# Reading a Nanobody Interface Through Its Replacements: A DUF86 Domain Case

## The surface and the starting binder

The target is a DUF86 domain-containing protein from Actinomycetota. The nanobody covers a largely helical surface with two characters. One part is greasy, built around Leu41, Ile45, Val66, Met67 and Val97 of the target. Around it lie charged and polar residues, among them Glu63, Arg73, Glu84, His92, Asp93, Glu96 and Arg100.

Target sequence: MTRSNTELARDALEHFAVLHRHLERADLADETVADAVSMRLAAAIEALSRTGESFRTRVLGSEWRVMWATRNRIAHGYAYIDLEMIRSTVEHDVPEVERRLRAEIA

Starting binder sequence: EVQLVESGGGLVQAGGSLGLSCSASGLDIGDFAVGWYRQAPGKQREFVARISGWNFKDYADTVKGRFTISRDNAKNTVYLQMNSLKPEDTAVYYCSSILGSGVVYWGQGTLVTVSS

Predicted structure:
Amino acid sequence: MTRSNTELARDALEHFAVLHRHLERADLADETVADAVSMRLAAAIEALSRTGESFRTRVLGSEWRVMWATRNRIAHGYAYIDLEMIRSTVEHDVPEVERRLRAEIA
Amino acid sequence: EVQLVESGGGLVQAGGSLGLSCSASGLDIGDFAVGWYRQAPGKQREFVARISGWNFKDYADTVKGRFTISRDNAKNTVYLQMNSLKPEDTAVYYCSSILGSGVVYWGQGTLVTVSS
């Protein structure tokens, strides 16, 4: 009954795919779009949190702690969430995670 | 107002080491990609190293294994440790950050001179 690391990685990749589709149609300046993108980002990281520790260490390395901190900032909904930070994360961090996950499950 | 200020440049002998710092104000350095670029006289500015908000690191082939980029969020500072320096590493080194809006901030640069 436990989801495999591969199934969880695919779950994360699907969340990232939906997040990208939202941005194809609208901008993060739209509050509804920003909420949807942030929710999908957090859900992707949550799916990865359910993988085994050895999988995260091998695939994500020490970067995992920073990723998890991002998920916690989003999950708590504090006024500290910066749309510029979300935009930077989507543009400069998510693609590398996607690449690593795809390589792992290929 | 966002400011990036480089420091640590100077004169060093070939084979030596030098550490550069990039201190930021007006933004939280831990949330964005920050990079080092360099420009030698008469040449175009070239990429050296970058660290992303999630700490993914990338290096130019010419510096891999010799340079290390890092970040200290508590000090709001990015570092470039340069080892095994060569005369061809002589340049003005710039710190830069690109915000998600596409706005690019540059520091004023710090000169590194590597003598033979």

Binder residues are numbered sequentially along the chain, not by an antibody scheme. The complexes described here are computer models, and every judgement about binding is a prediction drawn from them, not a laboratory measurement.

In the starting model, three stretches of the binder reach the target. In CDR1, Asp31 forms a salt bridge with target Arg73, Phe32 lies against Glu84, Met85 and Ser88, and Ala33 meets His92. In CDR2, Trp54 covers much of the greasy patch, Phe56 sits among Glu63, Asp93, Glu96, Val97 and Arg100, and Ser52 hydrogen-bonds to Asp93. In CDR3, the backbones of Gly100 and Ser101 hydrogen-bond to Glu84.

Each variant below is compared with the parent sequence, meaning the best design so far. A variant that ranks better becomes the next parent.

## G53H

The first replacement puts histidine at position 53 in CDR2, beside Trp54. The variant ranks better than the parent sequence and takes its place. Gly53 has no side chain and only grazes target Val66 and Asp93. His53 packs against Thr70 and Met85, hydrogen-bonds to Thr89, and makes a backbone hydrogen bond to Asp93. A likely reason for the gain is that a polar ring now fills space that glycine left unused, with partners for both its flat face and its polar atoms.

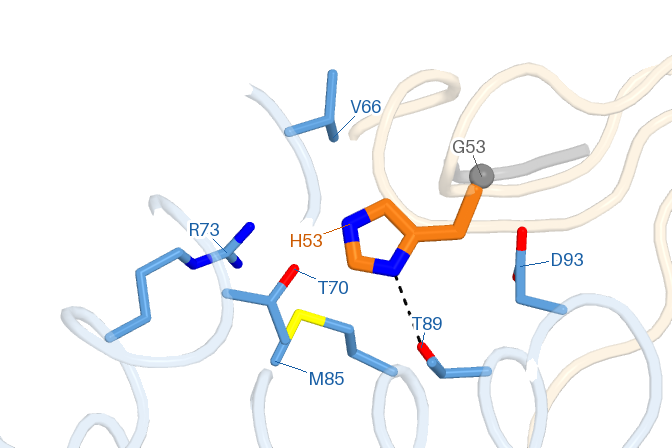
G53H in close-up, with the old side chain in gray, the new one in orange, and target residues Val66, Thr70, Arg73, Met85, Thr89 and Asp93 in blue. Throughout, dashed lines are the polar contacts of just the one model drawn; only those that persist from model to model count as bonds in the text.

## W54F + N55G + L99R

Three replacements arrive together: Trp54 to phenylalanine and Asn55 to glycine in CDR2, and Leu99 to arginine in CDR3. Predicted binding is stronger, and the triple variant becomes the parent sequence. Phe54 still covers Val66, Met67, Thr70, Thr89, Asp93 and Val97 and keeps the backbone hydrogen bond to Asp93. It gives up Leu41, Ile45 and the hydrogen bond to Thr70, but now touches Glu63. Position 55 makes only slight contact before and after, and Arg99 touches Glu84 more lightly than Leu99 did. Elsewhere, the binder's Arg50 now packs against target His92. The smaller ring may suit the patch, but the three changes were made at once and none can be given the credit.

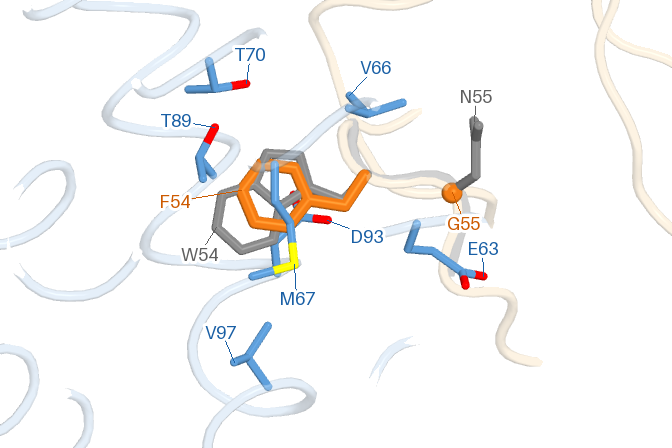
W54F and N55G in close-up, with target residues Glu63, Val66, Met67, Thr70, Thr89, Asp93 and Val97.

## F56L

Here Phe56, near the end of the CDR2 contact region, becomes leucine. The variant ranks far worse, so the parent sequence stands. Phe56 touches Glu63, Asp93, Glu96, Val97 and Arg100; Leu56 keeps only Asp93 and Glu96. The neighboring Phe54 also loses its contact with Val66. Leucine is greasy but smaller and not aromatic, and it probably cannot span the same group of target residues.

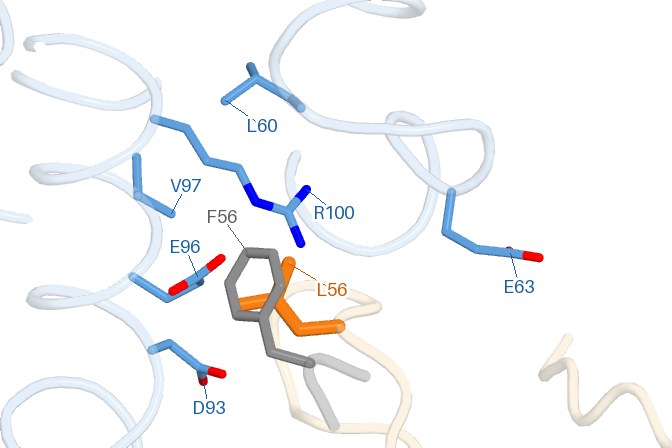
F56L in close-up, with target residues Leu60, Glu63, Asp93, Glu96, Val97 and Arg100.

## D31E + S52N + G55L

This variant lengthens two polar side chains, Asp31 to glutamate and Ser52 to asparagine, and gives Gly55 a leucine side chain. It is predicted to bind far worse and is set aside. In the parent, Asp31 pairs with target Arg73 and rests on Met85, Ser52 packs on His92 and hydrogen-bonds to Asp93, and Gly55 makes only passing contact with Glu63 and Asp93. The model finds no binding arrangement for the variant that can be trusted, so there are no new contacts to compare. D31E keeps the negative charge, which hints that charge alone may not be enough, but the fault could lie with any of the three.

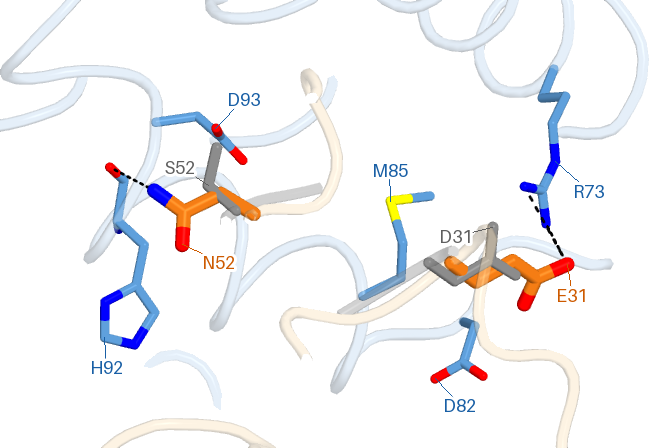
D31E and S52N in close-up, with target residues Arg73, Asp82, Met85, His92 and Asp93.

## F54Y

Tyrosine replaces Phe54, adding a single hydroxyl group to the ring that covers the greasy patch. The variant ranks far worse, and Phe54 stays. In the parent, this ring lies against Glu63, Val66, Met67, Thr70, Thr89, Asp93 and Val97. With Tyr54, no reliable pose emerges, so the contacts cannot show what went wrong. One plausible inference is that the extra polar group is poorly placed against a surface that includes Val66, Met67 and Val97.

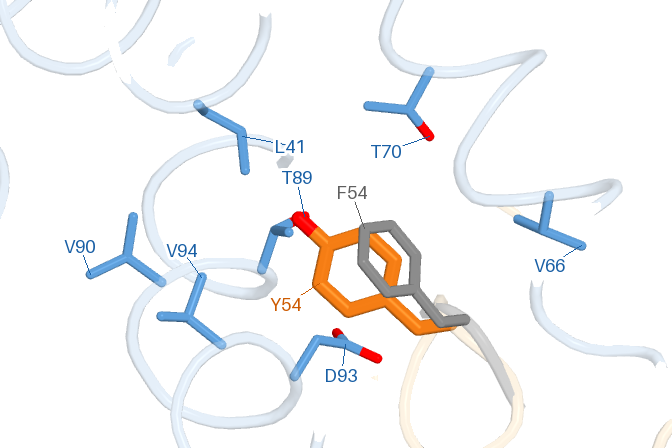
F54Y laid onto the parent's pose, with target residues Leu41, Val66, Thr70, Thr89, Val90, Asp93 and Val94.

## R50L + F56P + G100D

Arg50 becomes leucine, Phe56 becomes proline, and Gly100 in CDR3 becomes aspartate. Predicted binding is far weaker, and nothing is carried forward. The parent's Arg50 packs on target His92, Phe56 makes its broad set of contacts, and Gly100 brushes Glu84 and Arg87. Once again the modelled complex is too uncertain to supply new contacts. Proline lacks the aromatic ring of Phe56, and an aspartate at position 100 would bring negative charge near Glu84. Either could hurt, but the variant does not separate them from each other or from R50L.

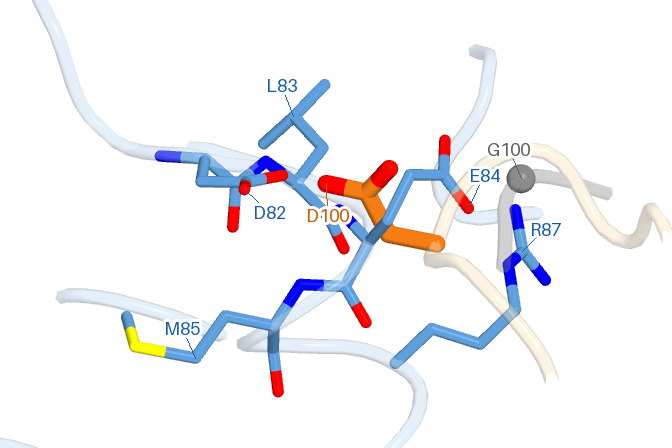
G100D laid onto the parent's pose, with target residues Asp82, Leu83, Glu84, Met85 and Arg87.

## S101E

Ser101, in CDR3, is replaced by glutamate. The variant ranks about level with the parent sequence, which is kept. Ser101 makes only light contact with target Glu84 and Arg87, and Glu101 makes no lasting contact at all. The simplest inference is that little changes because the serine side chain was contributing little.

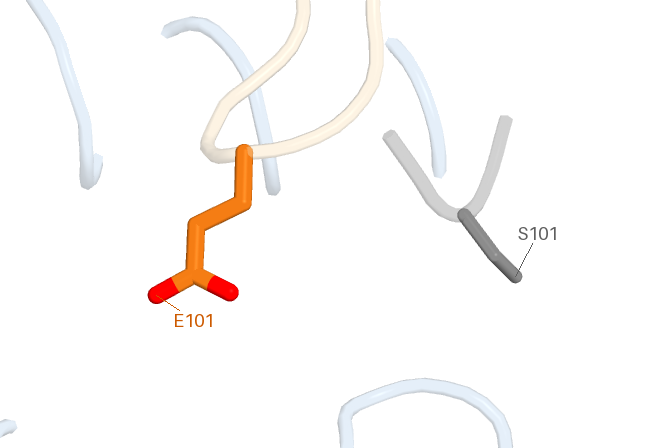
S101E in close-up, with the old binder laid onto the new pose and no target residue close enough to be drawn.

## F56N

Position 56 is tested again, this time with asparagine. The variant is predicted to bind far worse, leaving Phe56 in place. Asn56 gains a hydrogen bond to target Asp93 and still packs on Glu96, but contact with Glu63, Val97 and Arg100 disappears. Phe54 also loses its hold on Val97. A small polar side chain appears unable to make up for the lost aromatic surface, even with a new hydrogen bond.

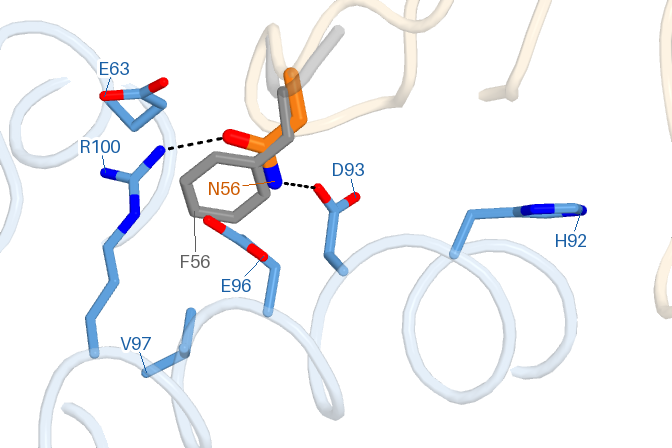
F56N in close-up, with target residues Glu63, His92, Asp93, Glu96, Val97 and Arg100.

## R99M

Arg99 in CDR3 becomes methionine, exchanging a charged side chain for a greasy one. There is no real change in rank, and the parent sequence is retained. Arg99 has only slight contact with target Glu84, whereas Met99 packs against it more fully. That extra contact brings no visible benefit, perhaps because a greasy side chain gains little from a charged neighbor.

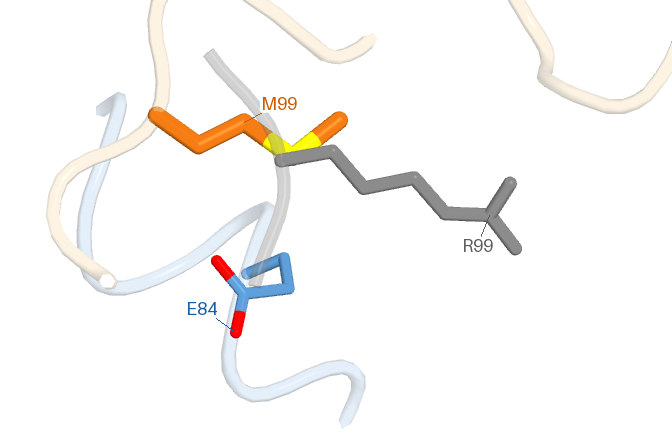
R99M in close-up, with target residue Glu84.

## R99G

Glycine now takes the place of Arg99, removing the side chain altogether. The result is again about equal to the parent, which remains unchanged. Both Arg99 and Gly99 touch Glu84 only lightly. Taken with R99M, this suggests that the side chain at position 99 matters little in this parent, whether it is charged, greasy or absent.

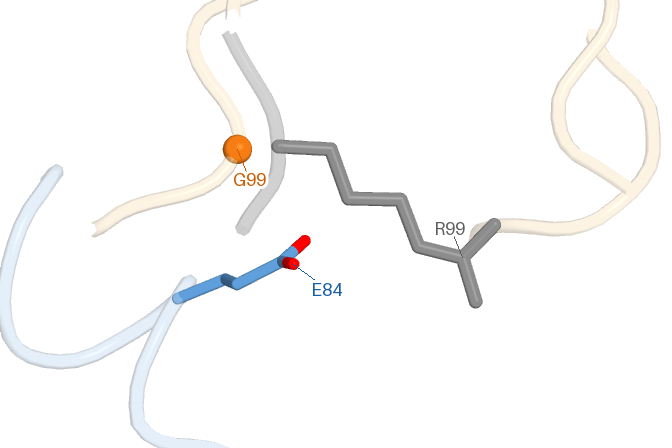
R99G in close-up, with target residue Glu84.

## D31Q + S52Y + G100R

Asp31 loses its charge to glutamine, Ser52 grows into tyrosine, and Gly100 becomes arginine. This variant ranks far worse and is not adopted. Gln31 still rests on target Met85, but the salt bridge with Arg73 is gone. Tyr52 still packs on His92, but the hydrogen bond to Asp93 is lost. Arg100 does pack against Glu84. Meanwhile, Ala33 loses its backbone hydrogen bond to Ser88 and its contact with His92, and Arg50 also leaves His92. The lost polar pairings are a reasonable explanation, though the combination hides which replacement matters most.

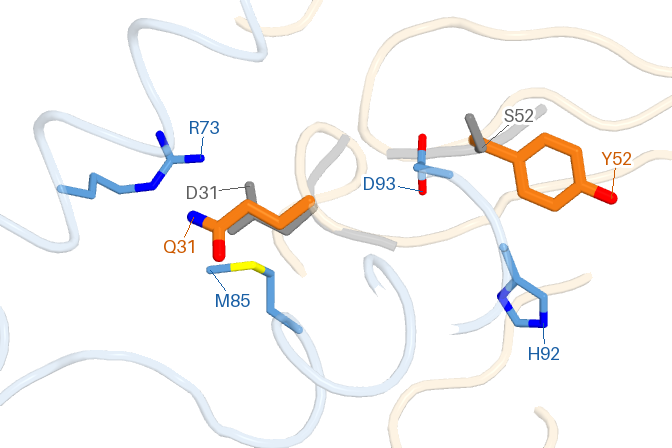
D31Q and S52Y in close-up, with target residues Arg73, Met85, His92 and Asp93.

## R50E + S101G + G102L

Arg50 reverses its charge to glutamate, Ser101 becomes glycine, and Gly102 becomes leucine. Predicted binding is far weaker, and the parent sequence is kept. The binder now sits differently on the target. Glu50 forms a salt bridge with target Arg71 and both hydrogen-bonds to and packs on His76, the backbone of Gly101 hydrogen-bonds to Glu46, and Leu102 has no lasting contact. These contacts belong to another arrangement, so new pairings here do not amount to an improved version of the original interface. Which replacement prompts the shift is unknown.

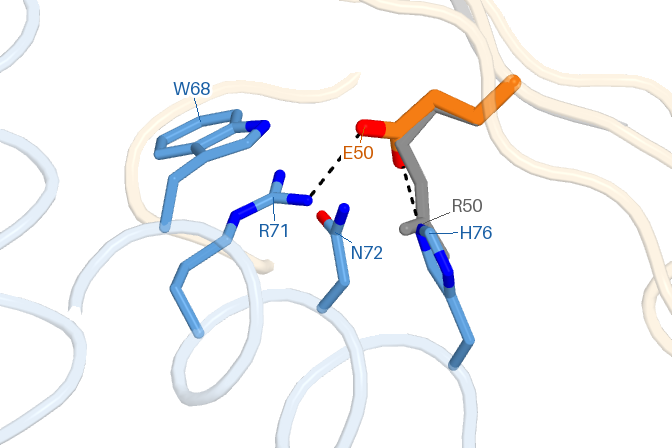
R50E in close-up, with the old binder laid onto the new pose and target residues Trp68, Arg71, Asn72 and His76.

## F32N + A33N + S52Y

Two CDR1 residues, Phe32 and Ala33, become asparagine while Ser52 becomes tyrosine. The variant is predicted to bind far worse and goes no further. Phe32 packs on target Glu84 and Met85; Asn32 holds no steady contact. Asn33 hydrogen-bonds to Ser88 through its side chain, in place of Ala33's backbone bond, and the packing on His92 is lost. Tyr52 keeps His92 but loses the hydrogen bond to Asp93, as it does beside D31Q and G100R. His53 and Phe54 lose contacts too. The damage is widespread, and its source cannot be pinned to one position.

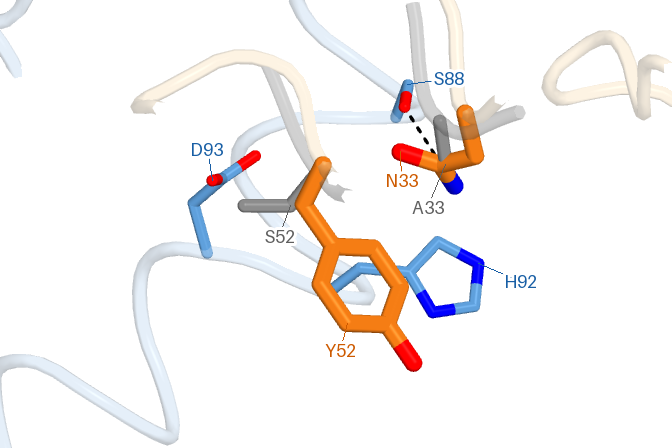
S52Y and A33N in close-up, with target residues Ser88, His92 and Asp93.

## F56W

Tryptophan replaces Phe56, keeping the aromatic character but adding bulk. It ranks worse, though the drop is less severe than with leucine or asparagine, and Phe56 is retained. Trp56 keeps every target contact of Phe56 and adds Leu60. The contact list therefore does not explain the decline. Perhaps the larger ring system fits less comfortably, but that is only a guess.

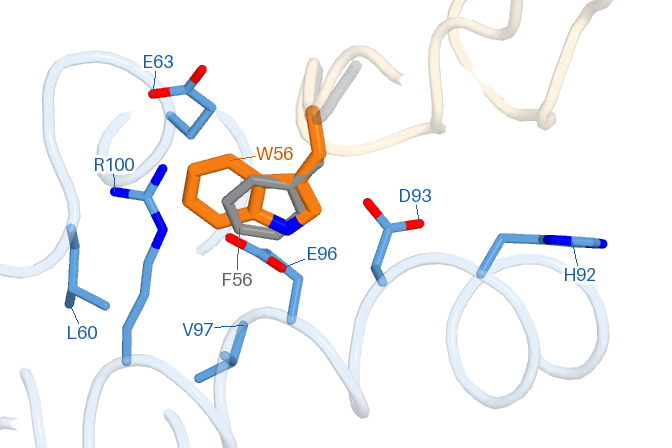
F56W in close-up, with target residues Leu60, Glu63, His92, Asp93, Glu96, Val97 and Arg100.

## I98D

At the start of the CDR3 contact region, Ile98 becomes aspartate. The variant ranks better and becomes the new parent sequence. Ile98 packs on target His92. Asp98 instead hydrogen-bonds to His92, and its backbone hydrogen-bonds to Ser88. It also lies near Glu91, whose like charge should be unfavorable. The gain suggests that polar partners suit this spot better than a greasy side chain, enough to outweigh that repulsion.

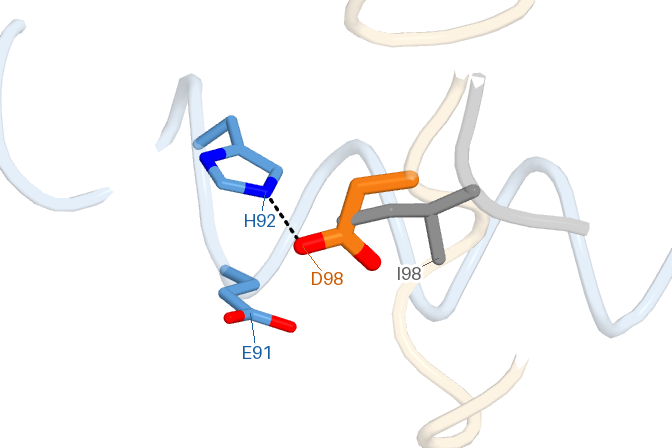
I98D in close-up, with target residues Glu91 and His92.

## D31W

Asp31 is now changed alone, to tryptophan. Predicted binding is far weaker, so the aspartate remains. Asp31 forms the salt bridge with target Arg73 and touches Met85, despite having the like-charged Asp82 nearby. Trp31 packs on Ala69, Thr70, Arg73 and Met85, a wider set of contacts, but it cannot form the salt bridge. The likely lesson is that added bulk does not repay the lost charge pairing.

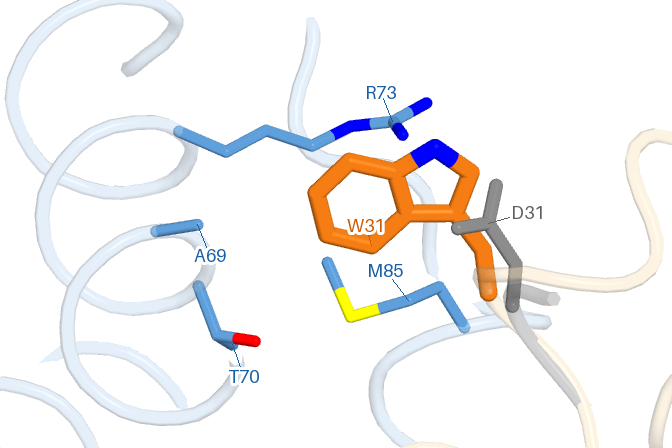
D31W in close-up, with target residues Ala69, Thr70, Arg73 and Met85.

## F54L

Leucine takes the place of Phe54. The variant ranks far worse, and the parent sequence is unchanged. Leu54 keeps Glu63, Val66, Met67 and Asp93, along with the backbone hydrogen bond to Asp93, but loses Thr70, Thr89 and Val97. Next to it, His53 gives up its packing on Thr70 and its hydrogen bond to Thr89, although it now packs on Thr89. A smaller, non-aromatic side chain probably covers too little of this patch.

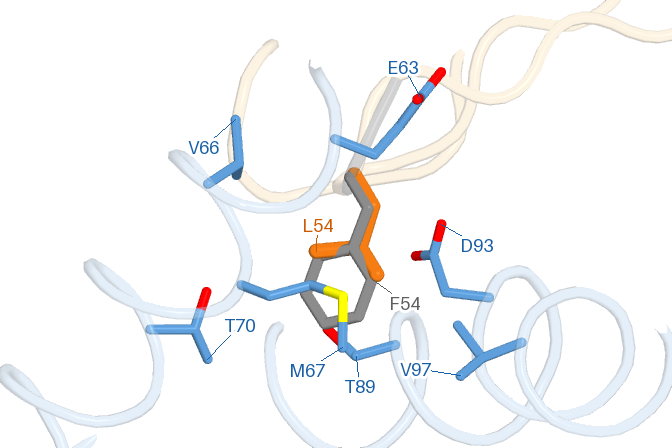
F54L in close-up, with target residues Glu63, Val66, Met67, Thr70, Thr89, Asp93 and Val97.

## The best design

The best design overall is the parent sequence that emerged from I98D. It carries G53H, W54F, N55G, L99R and I98D, and ranks far better than the starting binder, with a confidently modelled interface.

Final binder sequence: EVQLVESGGGLVQAGGSLGLSCSASGLDIGDFAVGWYRQAPGKQREFVARISHFGFKDYADTVKGRFTISRDNAKNTVYLQMNSLKPEDTAVYYCSSDRGSGVVYWGQGTLVTVSS

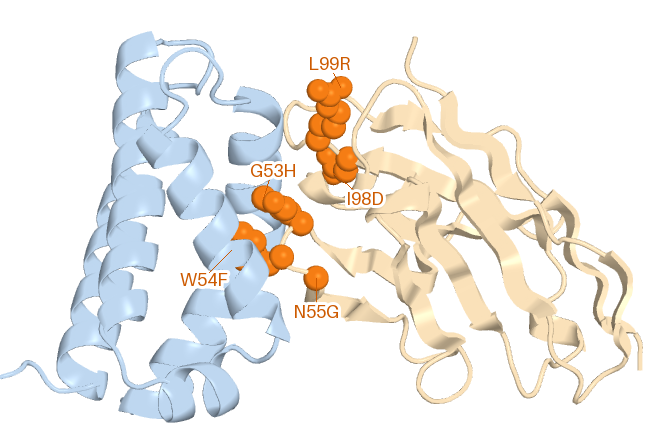
The whole final complex, with the target in pale blue, the binder in pale orange, and the side chains that differ from the start shown as orange spheres.

## What this target wants from a binder

The predictions favor a CDR2 built on two phenylalanines. Phe54 covers the patch around Val66, Met67, Thr70 and Val97, where both tyrosine and leucine rank far worse. Phe56 reaches Glu63, Asp93, Glu96, Val97 and Arg100. Leucine and asparagine there are far worse, and tryptophan is worse despite its fuller contacts. Both positions call for an aromatic ring of phenylalanine's size, not merely something greasy. Between them, glycine at 55 is compatible with the best design, but its own effect was never isolated.

Around this core, the predictions favor polar side chains with definite partners. His53 improves on glycine by reaching Thr70, Met85 and Thr89. Asp98 improves on isoleucine by hydrogen-bonding to His92. Asp31 is best left to pair with Arg73, since tryptophan alone is costly there; glutamate and glutamine were seen only in failing combinations.

Other positions call for caution. Ser52 hydrogen-bonds to Asp93, and both variants that place tyrosine there lose that bond, but other changes were always present. The same doubt covers Arg50, Phe32, Ala33 and Gly100, which are sensibly kept until tested alone. Position 99 tolerates arginine, methionine or glycine, and Ser101 tolerates glutamate, so these sites offer freedom more than predicted affinity.

What to avoid, then, is shrinking or enlarging the phenylalanines, adding a hydroxyl to Phe54, or trading the Asp31 salt bridge for bulk. A longer contact list is not by itself a sign of stronger predicted binding: F56W and D31W both touch more of the target, and both rank lower.